The target is a glycosyl transferase family 28 C-terminal domain-containing protein from Alphaproteobacteria, possibly represented here by a single domain. Its site combines loops, strands and the edge of a helix, and offers charged, polar and hydrophobic side chains. The binder is a nanobody, numbered sequentially along its chain. All structures are computed models, and the effects on binding are predicted from them without measurement.

Target sequence: MILVTVGTQLPFDRLIRAVDAIAPQFDVPFFAQIGQGAYQPENMRWGATIPPSEFDDMMRDARLIVSHAGTGTFLTARRFGKPVVLFPRRAAFGEHRNDHQMATIGRLADIPGVIGAMDEADLAPALRQGLEQDMPAVSEDSDQRDAFLHALSDFMQTGKLAKAPS

Starting nanobody: DVQLVESGGGLVQAGGSLGLSCAASGTISNVKIMGWYRQAPGKQREMVATSLKNGGTYYADSAKGRFTISRDNAKNTVYLQMNSLKPEDTAVYYCNYWVNRGEGGGIDYWGQGTQVTVSS

The two are predicted to dock like this:
């Protein structure tokens, strides 16, 4: 399935509407976590939240994650070894107080399995590209994986690699 | 107490056809998504076909060109026409209804399953 998430604190109806409109073009079921959003999808399963007890299983079952361009969402997708399409909130649409998520996509753009979609028209091509990604299986060596994710998190906060990740 | 009941399963030779149907044994409203899933022995349940209320459909790669999903919204009934059946289509087939409950999201209803066996 394709998992669409917007977080729990801010609505993102522009993303949910845009993905709902293109969902019939894909031969994959969708699930949308709409959070505080008011738009109820017509072409996808959806819920306001994902219960914590179900979240890991939904992430493992996902072929692709589609979300707002938040650091936490990206790190979660990497933890589960999933490709991700990031769609930024825009201050011009009242979705955030600034355009910080645009900068987040700029920092993440060169990372394998990360696809930026800047506008609604970019979403269908981005989803097709994301479904074609080959991602390695999640490592059983949790210490090595956690060290890599920690170094990557530091890079996203500072823009600078403190140590070489493995 | 809504129960989904599949029918039309059975034994068929490779290259043959079967039609599955699913009906609800109670009053159900707001069914947005109807679908068919299957589970072969030792495998996870997988999507086979999905029918959206607005007429959109989509299929797993293994089903495309051979299987056709249809629905009757007035009867809350979903159908799966399976043609050119292969031994690898042998599985228990489940119907699934997803019902919108409003603000919190929806609920999945599952049938008990019907066995489809394709002999070589």
């Amino acid at each position: 399935m394709i998992l669409v998430t917007v977080g729990t604190q801010l609505p993102f109806d522009r993303l949910i509407r845009a993905v709902d409109a293109i969902a019939p073009q894909f031969d994959v079921p969708f699930f949308a976590q709409i959070g505080q959003g008011a738009y109820q999808p017509e072409n996808m399963r959806w819920g306001a939240t994902i219960p914590p007890s179900e979240f890991d299983d939904m992430m493992r079952d996902a072929r692709l994650i589609v979300s707002h361009a938040g650091t936490g969402t990206f790190l979660t997708a990497r933890r589960f070894g999933k490709p991700v399409v990031l769609f930024p909130r825009r201050a011009a649409f009242g979705e955030h107080r600034n355009d910080h998520q645009m900068a987040t996509i700029g920092r993440l753009a060169d990372i394998p399995g990360v696809i930026g979609a800047m506008d609604e028209a970019d979403l269908a091509p981005a989803l097709r590209q994301g479904l074609e990604q080959d991602m390695p299986a999640v490592s059983e060596d949790s210490d090595q994986r956690d060290a890599f994710l920690h170094a990557l998190s530091d890079f996203m906060q500072t823009g600078k690699l403190a140590k070489a990740p493995s | 107490d809504v129960q989904l009941v599949e029918s039309g399963g059975g034994l068929v030779q490779a290259g043959g056809s079967l039609g599955l149907s699913c009906a609800a044994s109670g009053t159900i409203s707001n069914v947005k998504i109807m679908g068919w899933y299957r589970q072969a022995p030792g495998k996870q349940r997988e999507m086979v076909a999905t029918s959206l209320k607005n007429g959109g459909t989509y299929y797993a790669d293994s089903a495309k060109g051979r299987f056709t999903i249809s629905r009757d919204n007035a009867k809350n009934t979903v159908y799966l026409q399976m043609n050119s059946l292969k031994p690898e289509d042998t599985a228990v087939y489940y119907c699934n209804y997803w019902v919108n409950r409003g603000e919190g999201g929806g609920i999945d209803y599952w049938g008990q399953g019907t066995q489809v066996t394709v002999s070589s």

Each mutant is built on and compared with the reference, the best design so far, which is initially the starting nanobody.

Mutating Asn96 to Ile in CDR3 is predicted to be harmful. Asn96 hydrogen-bonds to target Arg45, which a hydrocarbon side chain cannot do, and the mutant has no reliably modelled binding mode.

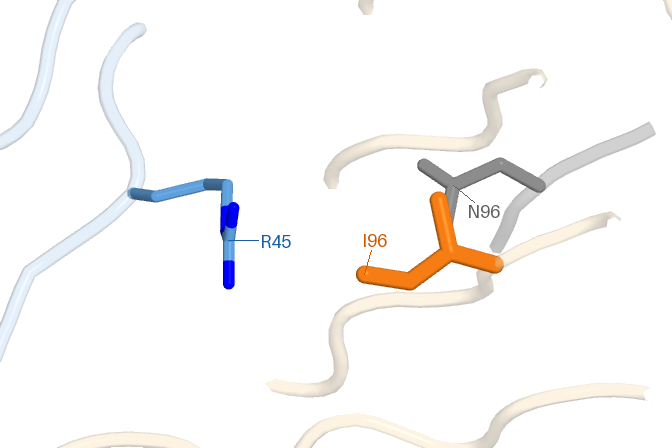
Asn96 to Ile beside target Arg45, with the old side chain gray, the new one orange and target residues blue. Throughout, dashed lines are the polar contacts of just the one model drawn; a bond that most other predictions lack is treated as absent in the text.

Gly105 to Ile, also in CDR3, is expected to reduce affinity. The glycine only grazes target Trp46 and Gly47, yet the mutant cannot be placed with confidence. A branched side chain may crowd or stiffen the loop.

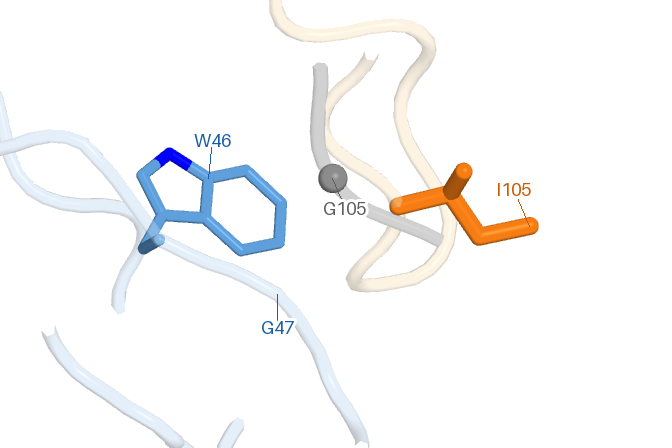
Gly105 to Ile, with target Trp46 and Gly47.

Changing CDR3 Asp108 to Thr is predicted to be harmful. Neutral threonine cannot reproduce the aspartate's salt bridge with target Arg45, which probably explains why the complex becomes uncertain.

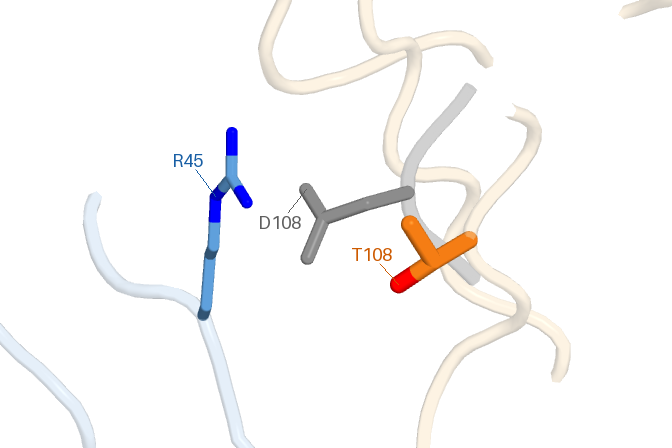
Asp108 to Thr, with target Arg45.

Reduced affinity is expected from Asn100 to Asp. This CDR3 residue makes only glancing contact with target Gln40 and Trp46, and the mutant has no dependable placement. Aspartate keeps the shape, so its charge or lack of a hydrogen-bond donor may be responsible.

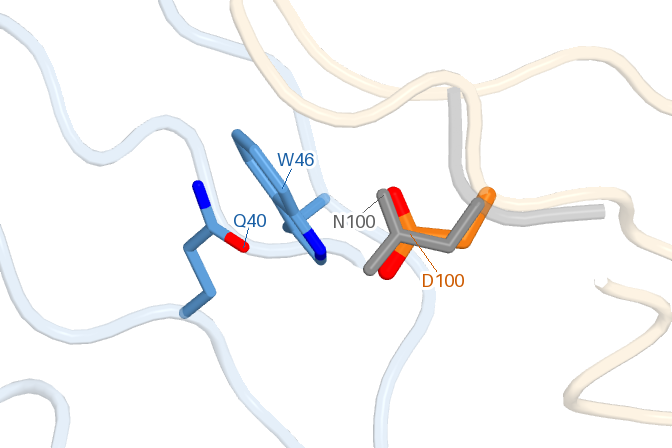
Asn100 to Asp, with target Gln40 and Trp46.

In CDR2, Leu52 to Ala is predicted to be harmful. Leucine rests against target Asn43, and truncating it leaves no convincing complex, perhaps because nothing in this version of the loop compensates for the lost packing.

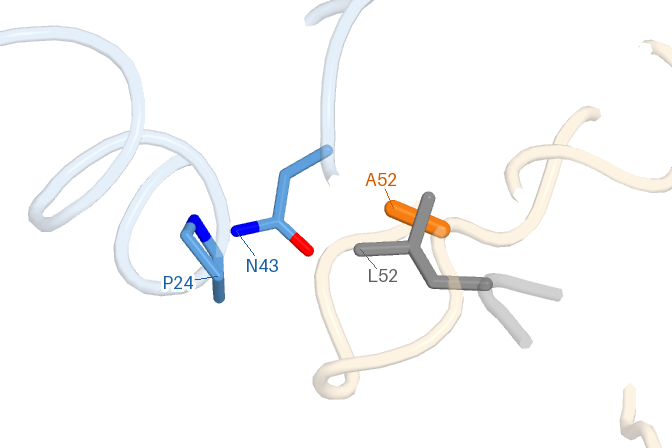
Leu52 to Ala, with target Pro24 and Asn43.

The CDR3 combination of Gly102 to Arg, Gly105 to Leu and Gly106 to Asp is expected to reduce affinity. These glycines all skim target Trp46, and the mutant's position is unresolved. Lost flexibility or added bulk could be the cause, but no single mutation can be blamed.

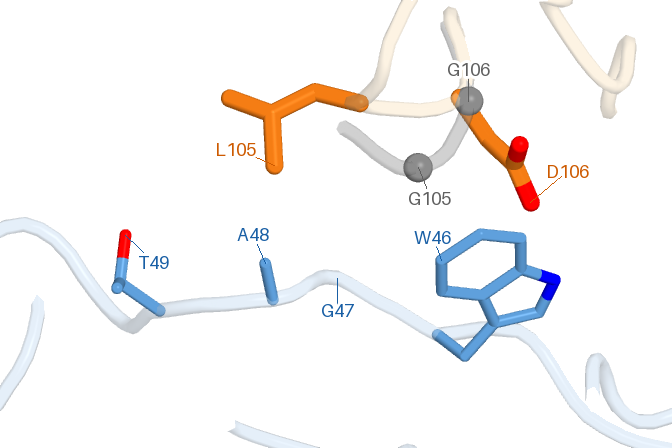
Gly105 to Leu and Gly106 to Asp, laid onto the reference pose, with target Trp46, Gly47, Ala48 and Thr49.

Alone, Gly102 to Arg is predicted to be harmless, ranking about level with the reference, and is not retained. Glycine brushes target Gln40 and Trp46, whereas arginine brushes only Gln40. Binder Asn100 gains packing and a hydrogen bond with Trp46, and binder Lys32 packs against target Glu42, without net benefit. The triple mutant's decline therefore probably involves position 105 or 106.

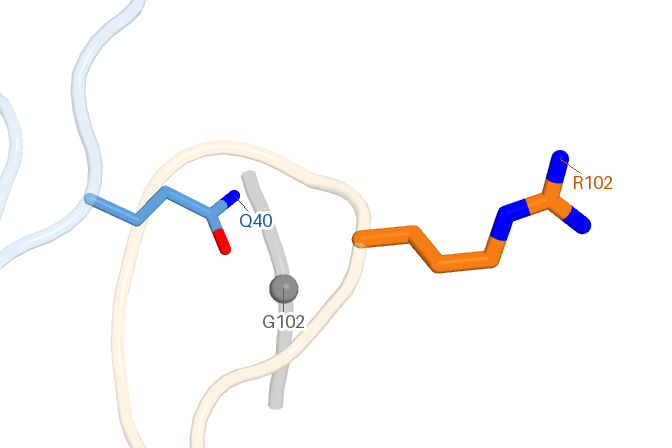
Gly102 to Arg, with target Gln40.

Trp98 to Pro in CDR3 is predicted to be harmful. The indole lies against target Arg45 and Trp46, suitable partners for a broad aromatic ring. Proline removes that surface and constrains the backbone, and no trustworthy complex emerges.

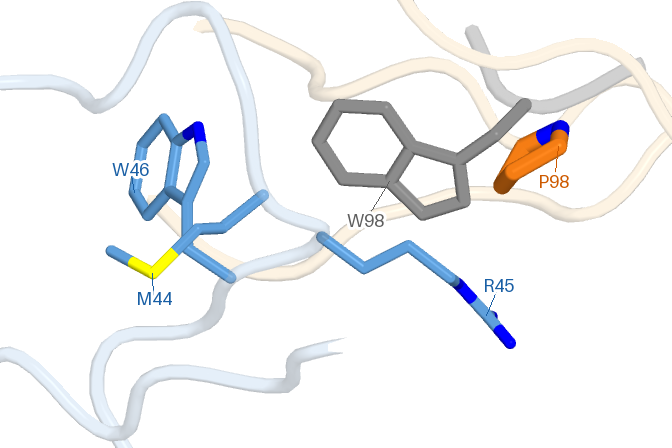
Trp98 to Pro, with target Met44, Arg45 and Trp46.

Together, Asn54 to Gly and Gly56 to Ala in CDR2 and Glu103 to Arg in CDR3 are expected to enhance affinity, and this mutant becomes the reference. Position 54 gives up a faint contact with target Asn43. Ala56 packs against target Pro24, where glycine had no stable contact, and binder Leu52 now reaches Pro24 too. Arg103 remains marginal near target Gln40 and no longer brushes Trp46, while binder Asn100 packs against and hydrogen-bonds to Trp46. The nonpolar contact with proline may contribute, but the mutations are not separated.

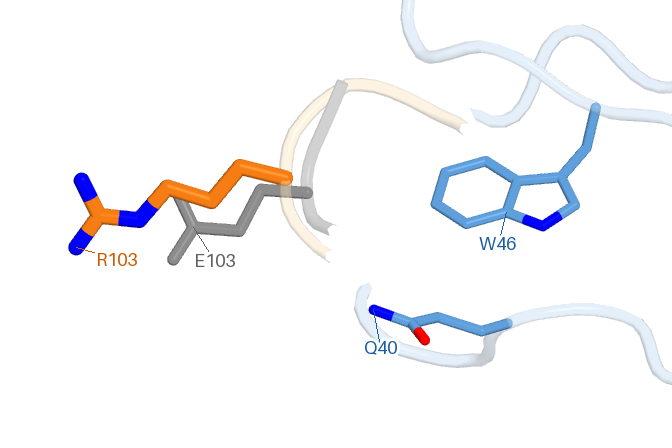
Glu103 to Arg, with target Gln40 and Trp46.

A large reduction in affinity is expected when Leu52 to Gln, Ala56 to Val and Trp98 to Tyr are combined. The original residues pack against target Pro24 and Asn43 through CDR2, and Arg45 and Trp46 through CDR3. The mutant has no reliable orientation, and added polarity, added bulk or the smaller ring could each be responsible.

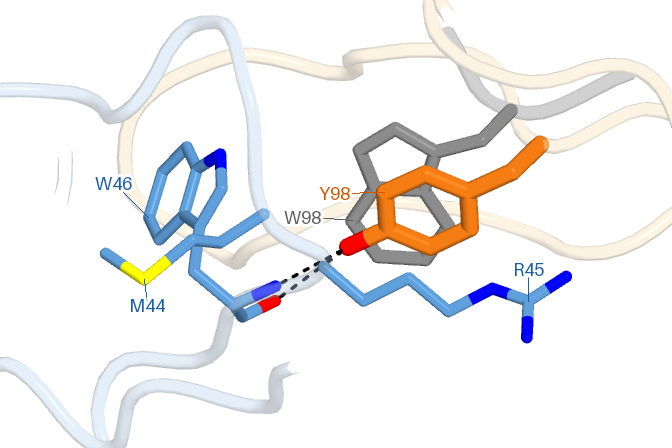
Trp98 to Tyr, with target Met44, Arg45 and Trp46.

Ala56 to Gly, Tyr58 to Val and Asn96 to Gln are jointly predicted to be very harmful. They remove the methyl group at target Pro24 and the CDR2 ring covering target Asp27, Val28 and Pro29, and lengthen the amide that bonds to Arg45. The resulting complex is too uncertain to show which matters most.

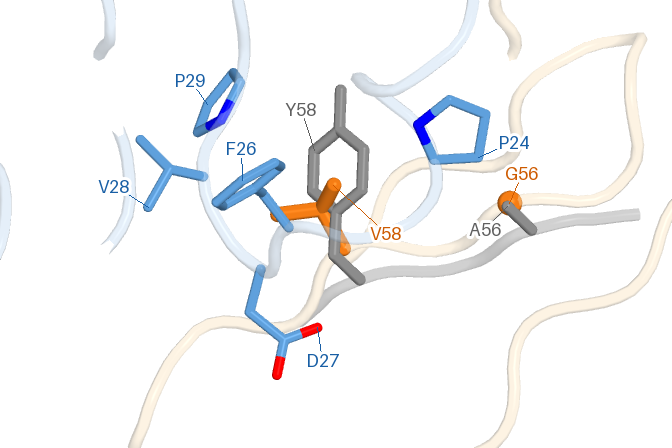
Tyr58 to Val and Ala56 to Gly, with target Pro24, Phe26, Asp27, Val28 and Pro29.

Leu52 to Ala, tested in the current reference, is predicted to be very helpful and is carried forward. Alanine loses contact with target Pro24 but keeps Asn43. Binder Lys53 and Gly54 gain backbone-to-backbone hydrogen bonds with target Glu42, and the Gly55 backbone bonds to Asn43. In CDR3, Asn100 loses its hydrogen bond to target Trp46, and Gly104 its backbone bond to target Ala48. The same mutation was predicted to harm the starting nanobody, so context matters. With Gly54 and Ala56 present, a smaller residue may let CDR2 settle against the target backbone.

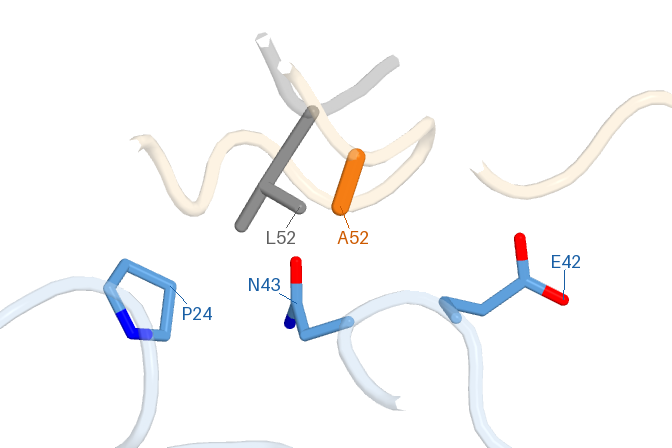
Leu52 to Ala, with target Pro24, Glu42 and Asn43.

Gly54 to Lys, Tyr59 to His and Asn100 to Ile are together expected to reduce affinity sharply. Lys54 packs against target Glu42 in place of glycine's backbone bond, and binder Lys53 and Ala56 lose their backbone bonds to Glu42 and Asn43. His59 lacks the backbone bond Tyr59 made to target Asp27. Ile100 still contacts target Trp46 but cannot keep the hydrogen bond to Gln40. Binder Gly104 regains its bond to Ala48, but the wider loss of polar contacts probably outweighs this.

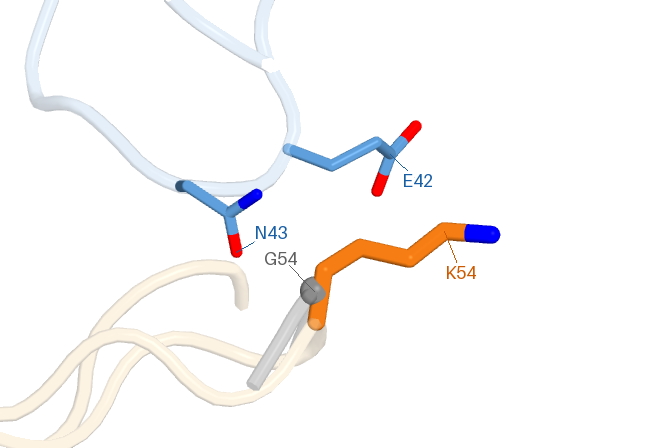
Gly54 to Lys, with target Glu42 and Asn43.

In CDR1, Ile33 to Phe is predicted to be helpful and yields the next reference. Isoleucine packs against target Met44 and Arg45, and the larger ring extends to Asn43, probably filling the space better. Binder Lys32 and Tyr58 gain hydrogen bonds to the backbones of target Pro41 and Asn43, respectively, and binder Arg103 packs against target Ile34. The gain comes despite losing Lys32's packing on Glu42, Tyr59's bond to Asp27 and Asn96's bond to Arg45, so that last bond appears dispensable here.

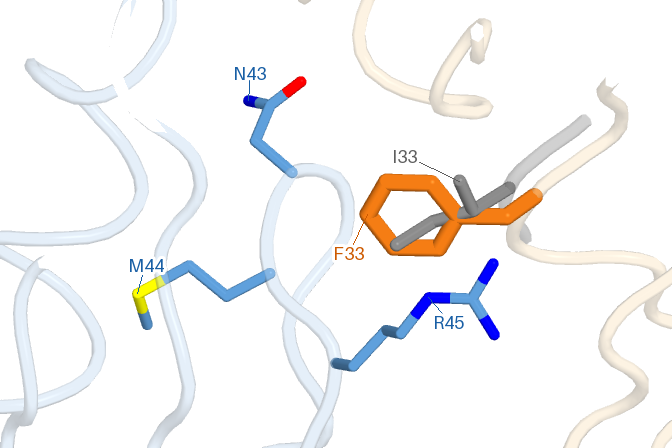
Ile33 to Phe, with target Asn43, Met44 and Arg45.

The combination of Phe33 to Lys, Tyr58 to Asn and Asn100 to Asp is predicted to be very harmful. It removes the rings against target Asn43 to Arg45 and Asp27 to Pro29, alters the partner of Gln40, and leaves no credible complex. Lysine may be unwelcome near Arg45, and Asp100 was already unfavorable in the starting nanobody.

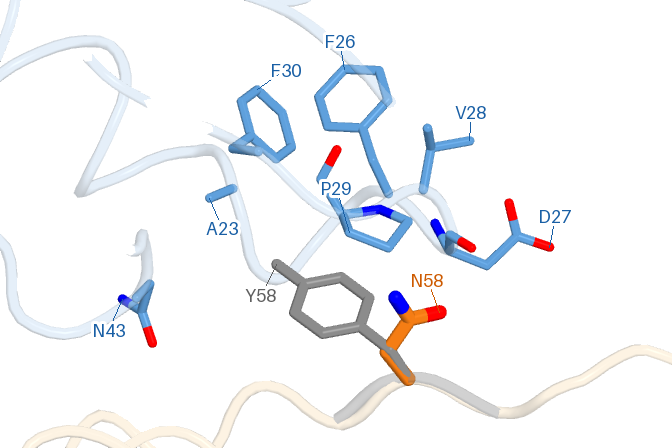
Tyr58 to Asn, laid onto the reference pose, with target Ala23, Phe26, Asp27, Val28, Pro29, Phe30 and Asn43.

By itself, Tyr58 to Asn is expected to leave affinity about unchanged, and the reference keeps tyrosine. Asparagine retains contact with target Pro29 but loses Asp27, Val28 and the hydrogen bond to the Asn43 backbone. Those contacts seem to add little, which points to positions 33 and 100 in the preceding mutant.

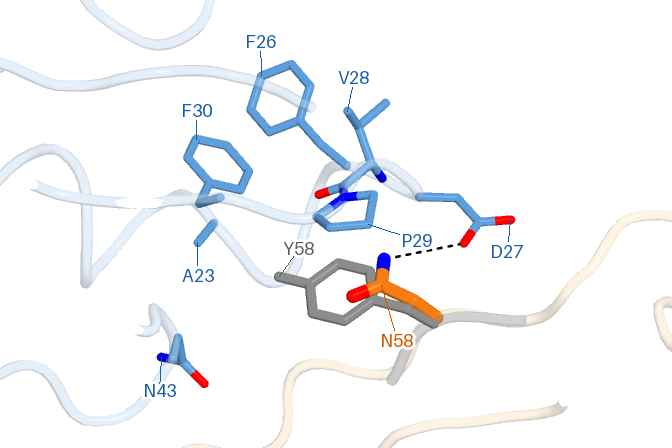
Tyr58 to Asn, with target Ala23, Phe26, Asp27, Val28, Pro29, Phe30 and Asn43.

Gly55 to Leu in CDR2 is expected to reduce affinity greatly. Leucine trades glycine's backbone bond to target Asn43 for packing against Pro24 and Asn43. Binder Met47 and Ala56 gain contacts with target Pro29 and Asp27. However, binder Lys32 loses its salt bridge with Glu42 and its packing on Trp46, and its hydrogen bond moves from the Pro41 backbone to that of Glu42. The added bulk appears to shift the nanobody at the expense of better interactions.

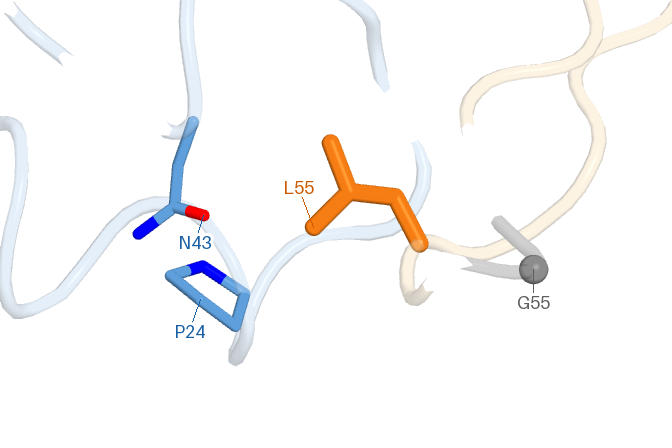
Gly55 to Leu, with the old binder laid onto the new pose and target Pro24 and Asn43 shown.

Gly106 to Tyr in CDR3 is predicted to be very harmful. Where glycine merely skims target Trp46, tyrosine packs against target Phe31 and Gly47 and hydrogen-bonds to target Glu54. Binder Lys64 gains packing on Asp27, and Asn100 a bond to the Trp46 backbone. Meanwhile, binder Lys32 and Lys53 lose their bonds to the Pro41 and Glu42 backbones, and Tyr58 its packing on Asp27. Accommodating the ring seems to disturb distant parts of the interface.

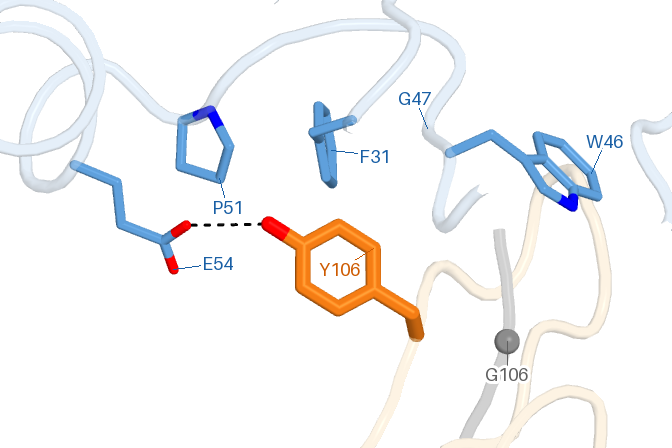
Gly106 to Tyr, with target Phe31, Trp46, Gly47, Pro51 and Glu54.

The best design carries Ile33 to Phe, Leu52 to Ala, Asn54 to Gly, Gly56 to Ala and Glu103 to Arg. Its interface is confidently modelled, and its predicted binding is far better than that of the starting nanobody.

Final nanobody: DVQLVESGGGLVQAGGSLGLSCAASGTISNVKFMGWYRQAPGKQREMVATSAKGGATYYADSAKGRFTISRDNAKNTVYLQMNSLKPEDTAVYYCNYWVNRGRGGGIDYWGQGTQVTVSS

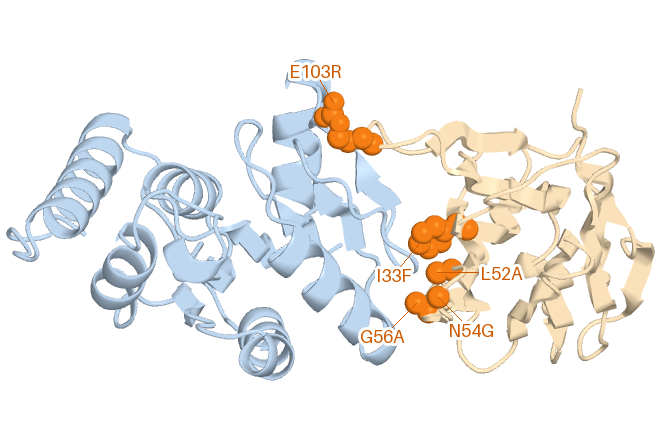
The whole final complex, with the target pale blue, the binder pale orange and side chains that differ from the start as orange spheres.

The predictions favor a binder that follows the target from Gln40 to Trp46. Aromatic residues at binder positions 33 and 98 cover Asn43 to Trp46, while Asp108 and Lys32 supply opposite charges for target Arg45 and Glu42. A compact CDR2, with Ala52, Gly54, Gly55 and Ala56, makes backbone hydrogen bonds to Glu42 and Asn43, although Ala52 is favored only alongside the earlier mutations. Binder Asn100 offers a neutral amide to Gln40, and Arg103 reaches target Ile34 to Gln36, though its own contribution is not isolated. Positions 58 and 102 tolerate the single substitutions tested. The models disfavor bulk at binder positions 55, 105 and 106, isoleucine at 96, proline at 98, aspartate at 100 and loss of the acid at 108. New side-chain contacts appear to be a poor trade when they cost hydrogen bonds and charge pairing around target Glu42.